Side-chain substitutions in a nanobody against ZapC

The surface that this nanobody covers on ZapC, a cell division protein from Psychromonas, takes in an N-terminal loop, helices bearing both charged and nonpolar side chains, and neighbouring strands. All structures and effects described here come from a structure prediction model, and real binding may differ.

Target sequence: MDFMPKAEWQWVYDQQQGKLSVVDRDRTFPLVYQSNMLRLRESQKLSFTLEDVTRYIELFESPSLSHFEESLRCKIILHLIAIDSFHKPIMPKSWLFKSVEQPESNYANGELITLTTSGVPQSAKYMVLEQQDNFCLCMLFDEQHLFPNNKVFKQFQIIKVTTDKLKRCLAPQSQEWVSFQNAG

Starting nanobody: EVQLVESGGGVVQPGRSLRLSCAASGFLFSYAIMHWVRQAPGKGLEWIGYIAFGDIIEYNPSLKSLVTISRDDSTNTLYLQMNSLRAEDTAIYYCAKEEFILSFFGKKEKIYYWGKGTLVTVSS

Modelled complex:
Amino acid sequence: MDFMPKAEWQWVYDQQQGKLSVVDRDRTFPLVYQSNMLRLRESQKLSFTLEDVTRYIELFESPSLSHFEESLRCKIILHLIAIDSFHKPIMPKSWLFKSVEQPESNYANGELITLTTSGVPQSAKYMVLEQQDNFCLCMLFDEQHLFPNNKVFKQFQIIKVTTDKLKRCLAPQSQEWVSFQNAG
Amino acid sequence: EVQLVESGGGVVQPGRSLRLSCAASGFLFSYAIMHWVRQAPGKGLEWIGYIAFGDIIEYNPSLKSLVTISRDDSTNTLYLQMNSLRAEDTAIYYCAKEEFILSFFGKKEKIYYWGKGTLVTVSS
Repeated sequence: MDFMPKAEWQWVYDQQQGKLSVVDRDRTFPLVYQSNMLRLRESQKLSFTLEDVTRYIELFESPSLSHFEESLRCKIILHLIAIDSFHKPIMPKSWLFKSVEQPESNYANGELITLTTSGVPQSAKYMVLEQQDNFCLCMLFDEQHLFPNNKVFKQFQIIKVTTDKLKRCLAPQSQEWVSFQNAG
Repeated sequence: EVQLVESGGGVVQPGRSLRLSCAASGFLFSYAIMHWVRQAPGKGLEWIGYIAFGDIIEYNPSLKSLVTISRDDSTNTLYLQMNSLRAEDTAIYYCAKEEFILSFFGKKEKIYYWGKGTLVTVSS
């Protein structure tokens, strides 16, 4: 299956279903973001711009993402572009997560970390998208993360938390992201 | 690594045509935004135009009738066709690859990788 951009790629927002997708002639790449998360108001089609294409290609071949299967790379990148272009700002929700005993700082973009639900031993992997001061914007990397009161985060949904909630994963992927950031 | 090598420059008589080439390597050529830029003696850089993914082409309005940008993705080669050359077209001609300095979010800063240039002299 070809996951490279085509000239006919476009963003399609369906107000009725509250769904955002990237579409070519044959295929639909659905995103997880719903109408209440997006700045989009009416059903519309938008260009997959030259900037979108350039960003997609650079990330697709980056050391940080090149070790993932192409389908997963495509999903990650389309969600990253959509967050930047269409997602509403979010407020921090650090109180949902357990503080770590020895908090660290200076997380790299694309680094995988673990967040643990406050009060229960429920954990999931997240990708750090951006750190600003002591806040990290994180994207759920696992397929889901269960919370009390039957709340469920789905893969690629974002949350903002303070750095004292993040636990680094014991995997070599965090060093790959540092190298990518420094190489750029 | 990005490499760009221009060729096809030289001395040409006014009124004649010339085609410049830019051999590219180190990136996915068909997806890149590629520019032509020139610098006449004692002058600043003048943007000629670009070609991008999906064969989107834009030209400097003052040069649009004189130039044609094209590319061959099978050979990773960018072309600049110049017609009806005049003395004022004497310049060093550069190809350039547009690139963004990536962050996952926020504004992206554009930077350019440049070739070494090829000299075109239009001699009356």

Residues are numbered sequentially along each chain, not by an antibody scheme. At the start, the binder's CDR1 and CDR2 loops cover the target's N-terminal loop and its L50, V53, I57 and E61, while CDR3 stretches from target E51 and E58 across to L80, D84 and L137. Each trial alters the parent, the best design so far, and is compared with it.

Trial 1 changes K to R at position 108 in CDR3 and is predicted to stabilize the complex. The lysine forms a salt bridge with target E51; the arginine gives this up and lies against target R55, despite their like charges. These contacts do not readily explain the gain. R108 is carried forward.

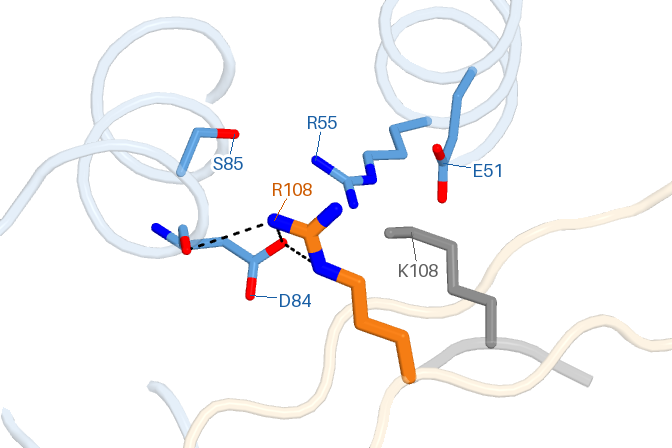
K to R at position 108 beside target E51, R55 and D84, with the old side chain gray, the new one orange and target residues blue. The close-ups each come from a single predicted structure, whose polar contacts are dashed; a bond that most other predictions lack is treated as absent in the text.

Trial 2, F to H at position 104, is predicted to destabilize the complex greatly. The phenylalanine rests on target L80 and L129, whereas the variant cannot be placed reliably. The smaller, polar histidine is probably a poor partner for these leucines.

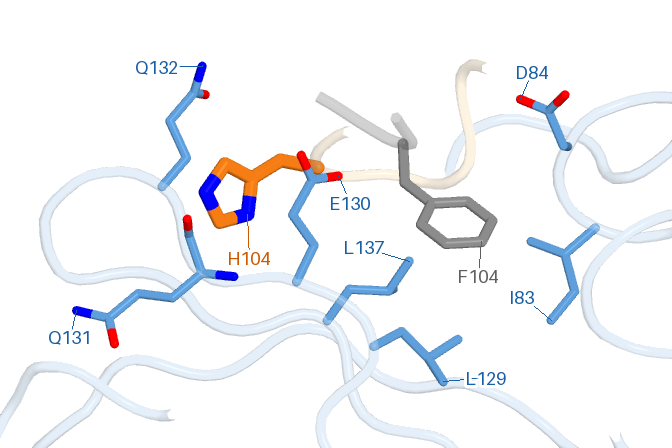
F to H at position 104, laid onto the parent's pose, near target I83, L129 and L137.

In trial 3, A to G at position 52 in CDR2 is predicted to stabilize the complex. The alanine's methyl group meets target L50, which glycine only grazes. Reduced contact is no explanation in itself, though glycine may let the loop settle more comfortably. G52 joins the parent.

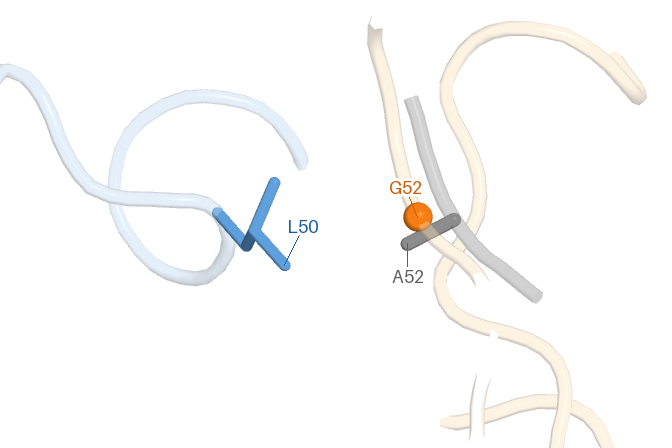
A to G at position 52, next to target L50.

Trial 4 changes R back to K at position 108, with a predicted loss of stability. In this parent the arginine pairs with target D84, and the lysine pairs with both D84 and E51. The binder shifts, however: its L102 leaves target L80 and D84, and its S103 loses a hydrogen bond to target E130. These losses may outweigh the added salt bridge.

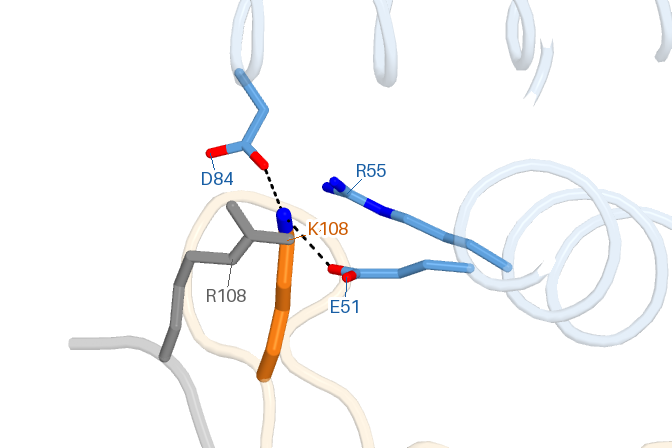
R to K at position 108, among target E51, R55 and D84.

Trial 5, L to W at position 28 in CDR1, leaves predicted stability about the same. Tryptophan keeps the leucine's contacts with target I57 and E61 and also reaches M4. The pose shifts and trades contacts elsewhere, which may cancel any benefit from the larger surface.

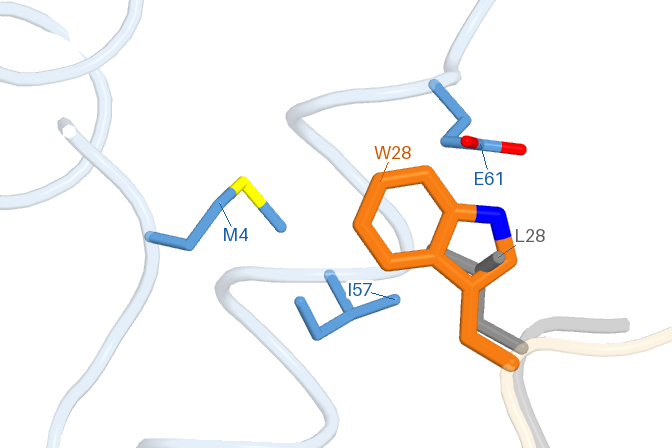
L to W at position 28, with target M4, I57 and E61.

Trial 6 combines Y to F at position 31, E to Y at position 99 and F to R at position 105, and is predicted to destabilize the complex severely. The binder adopts a different pose, in which residue 31 loses target V53 and residue 99 moves from target E58 to E61, P63 and W177. Where F105 covers target E130, Q131, Q132, L137 and K160, arginine makes only a salt bridge with E130. No single substitution can be blamed.

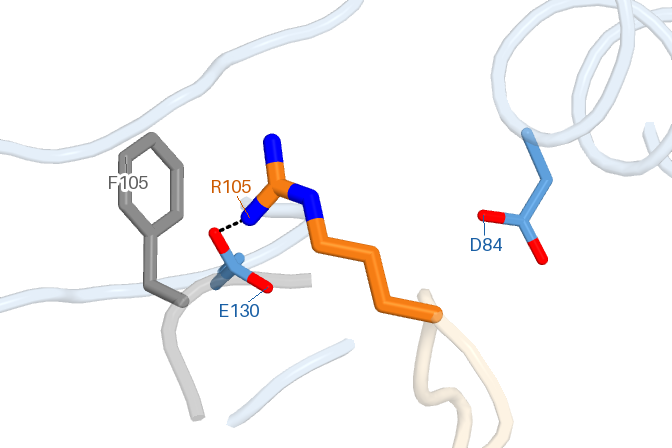
F to R at position 105 near target D84 and E130, with the parent laid onto the new pose.

A large destabilization is predicted for trial 7, F to K at position 100. The ring lies against target E51; lysine forms a salt bridge there and keeps the backbone hydrogen bond to target E58. Yet the binder moves, and CDR1 loses contact with target V53 and E61. The ring seems to help seat the binder in a way that charge pairing does not.

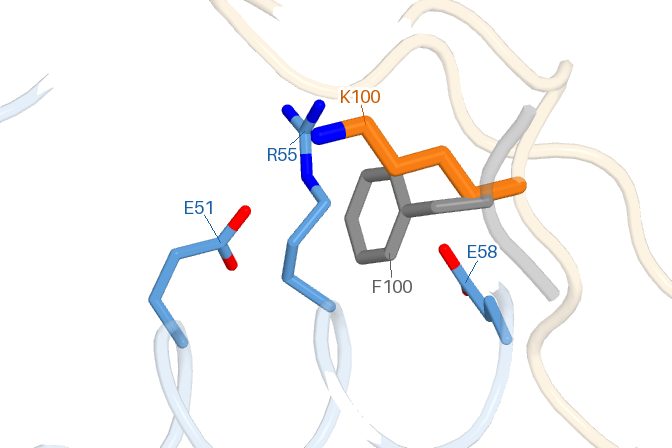
F to K at position 100 near target E51, R55 and E58, with the parent laid onto the new pose.

Trial 8 brings together F to Y at position 53, K to H at position 97 and F to K at position 105, and is predicted to be strongly destabilizing. In the parent, F53 covers target P5, K6, A7 and V53, K97 pairs with target E58, and F105 lies on the target's strands. The variant has no dependable pose, so the cause cannot be traced.

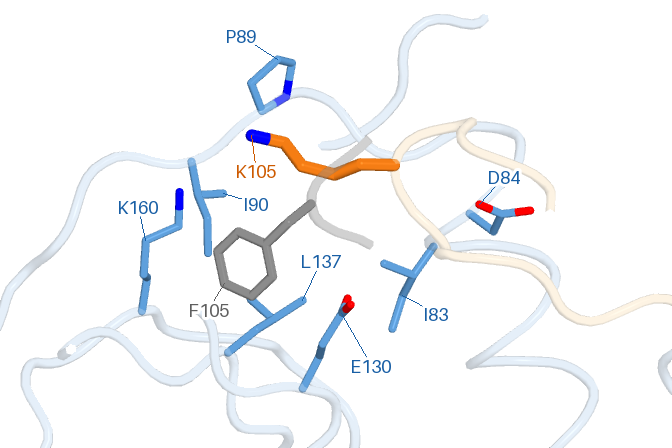
F to K at position 105, laid onto the parent's pose, near target E130, L137 and K160.

Trial 9 changes F to N at position 105 alone and is predicted to destabilize the complex. The ring's broad contact with the strands and the backbone hydrogen bond to target E130 give way to a glancing touch on E130. Binder L102 and S103 lose contacts too, suggesting that a large nonpolar group here steadies the adjoining loop.

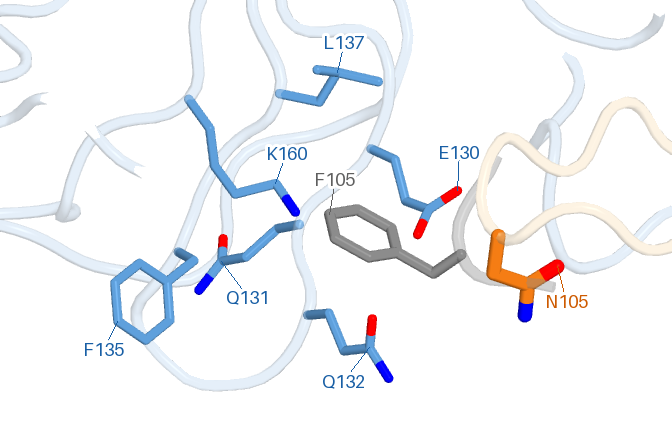
F to N at position 105, with target E130, Q131, Q132, L137 and K160.

In trial 10, L to S at position 28, I to L at position 56 and R to Y at position 108 are together predicted to destabilize the complex greatly. Serine exchanges packing against target I57 and E61 for a hydrogen bond to E61, residue 56 stays on target L50, and tyrosine meets target R55 but cannot keep the salt bridge to D84. The pose shifts, and the separate effects remain unknown.

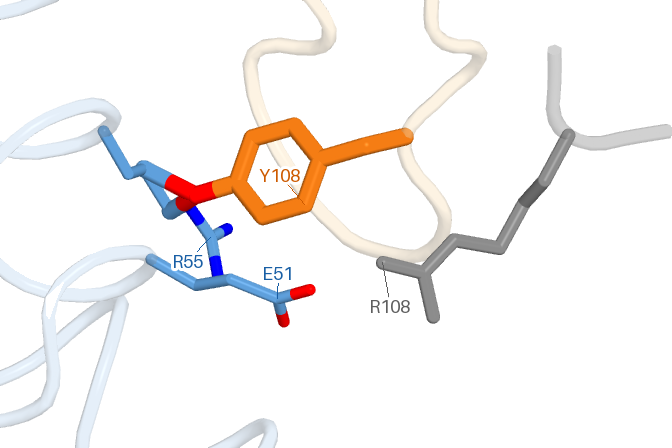
R to Y at position 108 near target E51 and R55, with the parent laid onto the new pose.

Trial 11 makes I to N at position 33, I to R at position 56 and E to N at position 99, and predicted stability falls sharply. Residues 33 and 56 still touch target L50, residue 99 still touches target E58, and N33 adds a hydrogen bond to target T54. Polar groups around a leucine may be costly, as may a shift that pulls binder L102 off target R55, L80 and D84.

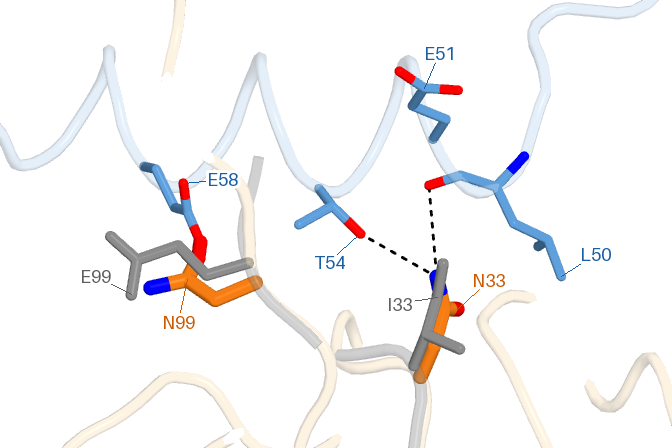
I to N at position 33 and E to N at position 99, with target L50, T54 and E58.

Trial 12, with Y to F at position 31, R to K at position 108 and K to Y at position 110, is predicted to destabilize the complex severely. The parent's Y31 sits on target M4, V53 and I57, while its R108 and K110 pair with target D84 and E51 respectively. Tyrosine cannot make the latter salt bridge, but with no trustworthy pose this is only a possible cause.

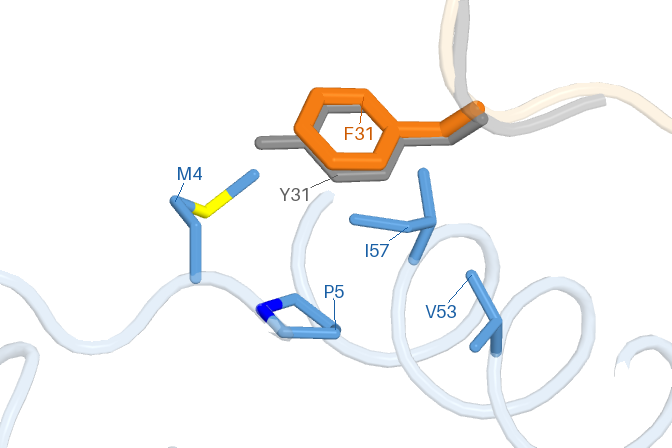
Y to F at position 31, laid onto the parent's pose, near target M4, P5, V53 and I57.

In trial 13, L to I at position 28 is predicted to be destabilizing. Leucine fits against target I57 and E61, which isoleucine scarcely reaches. Since tryptophan is tolerated, the difficulty may be isoleucine's branching close to the backbone.

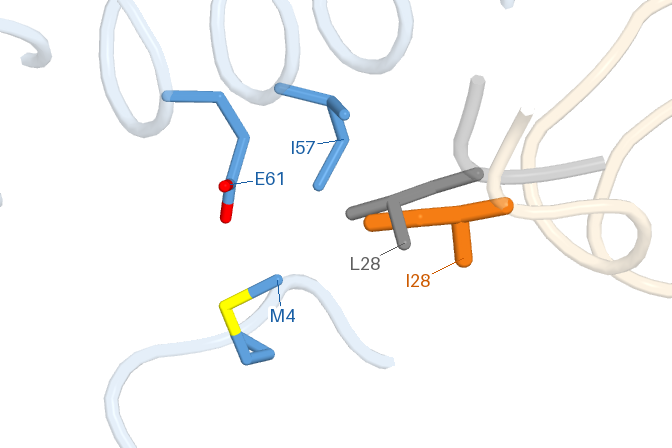
L to I at position 28, with target M4, I57 and E61.

Trial 14 combines E to V at position 99, S to R at position 103 and R to K at position 108, and is predicted to stabilize the complex. Valine removes a negative charge from beside target E58. R103 loses the serine's hydrogen bond and only brushes target D84 and E130, while K108 keeps the salt bridge to target D84 without lying close to R55. Relief of charge repulsion is a plausible reason, although no substitution is isolated. All three pass into the parent.

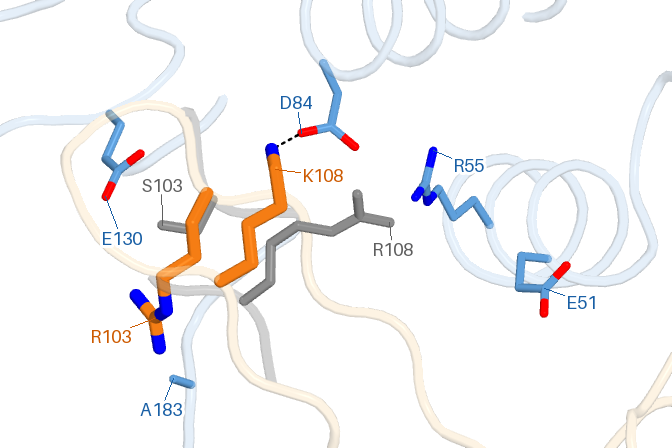
R to K at position 108 and S to R at position 103, with target R55, D84 and E130.

Trial 15, G to A at position 54, is predicted to be neutral. Glycine has no consistent contact with the target, and the added methyl group merely skims target A7, apparently too lightly to matter.

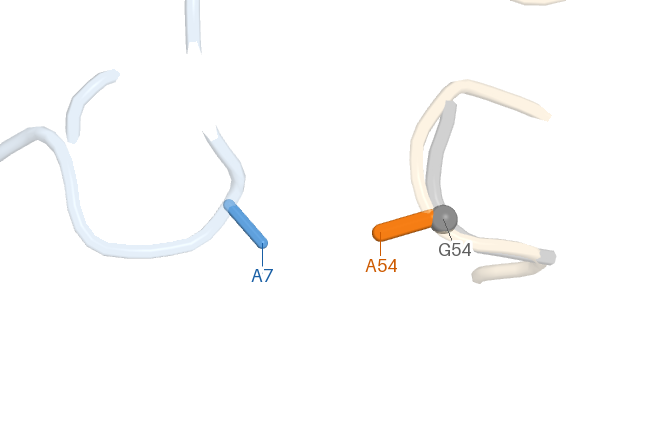
G to A at position 54, next to target A7.

Trial 16 changes L to T at position 102, and predicted stability hardly moves. Leucine lies on target L59, L80 and D84, whereas threonine makes faint contact with target R55, L59 and W177. Binder F104 takes up the contact with target L80, which may compensate.

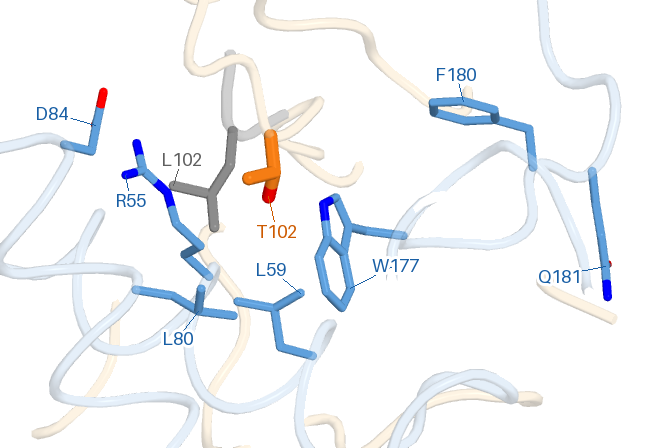
L to T at position 102, among target R55, L59, L80, D84 and W177.

In trial 17, R to H at position 103 brings no appreciable predicted change. Histidine forms a hydrogen bond with target E130, which arginine only brushes, so this bond seems to contribute little overall.

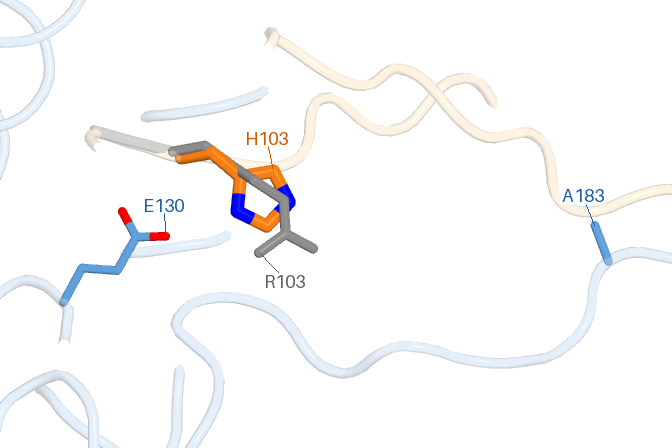
R to H at position 103, with target E130 and A183.

Trial 18, F to W at position 104, is predicted to destabilize the complex. Phenylalanine nestles among target I83, D84, L129 and L137, with a backbone hydrogen bond to E130. Tryptophan keeps only L129 of these and moves toward target L59, L65, L80 and M127. The binder shifts, and its K97 loses the salt bridge to target E58, suggesting that the larger ring does not fit the original site.

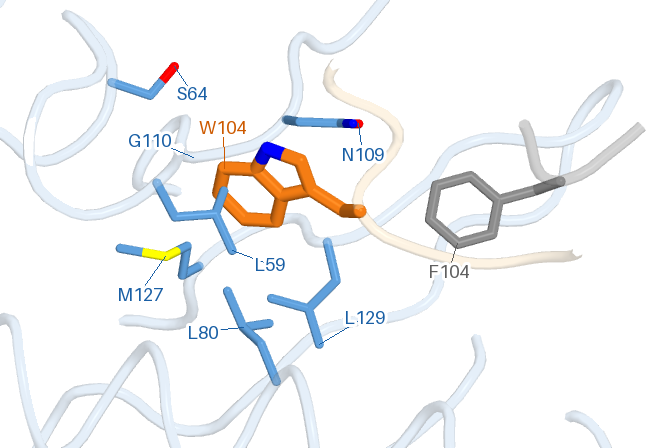
F to W at position 104 near target L59, L80, M127 and L129, with the parent laid onto the new pose.

The best design is that of trial 14, predicted to form a far more stable complex than the start, with a confidently modelled interface. It carries G52, V99 and R103, position 108 having returned to lysine.

Final nanobody: EVQLVESGGGVVQPGRSLRLSCAASGFLFSYAIMHWVRQAPGKGLEWIGYIGFGDIIEYNPSLKSLVTISRDDSTNTLYLQMNSLRAEDTAIYYCAKEVFILRFFGKKEKIYYWGKGTLVTVSS

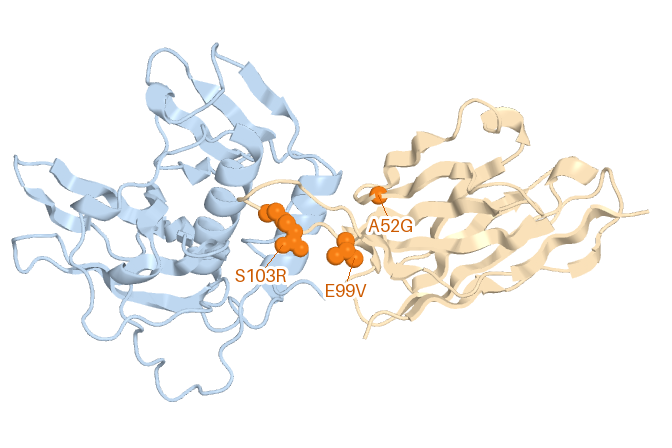
The whole final complex, with the target pale blue, the binder pale orange and side chains that differ from the start as orange spheres.

Against this surface, the predictions favor phenylalanine at binder positions 100, 104 and 105, spanning the target's helices and strands. They favor leucine or tryptophan over isoleucine at 28, and glycine over alanine at 52. The preferred design also keeps aromatic rings at 31 and 53 by the target's N-terminal loop, isoleucines at 33 and 56 on target L50, positive charges at 97 and 108 facing target E58 and D84, and an uncharged valine at 99, though most of these are varied only in combination. Positions 54, 102 and 103 tolerate the substitutions tried. The predictions argue against polar or charged replacements for the three CDR3 phenylalanines, against a larger ring at 104, and against gaining a salt bridge at the price of the surrounding fit.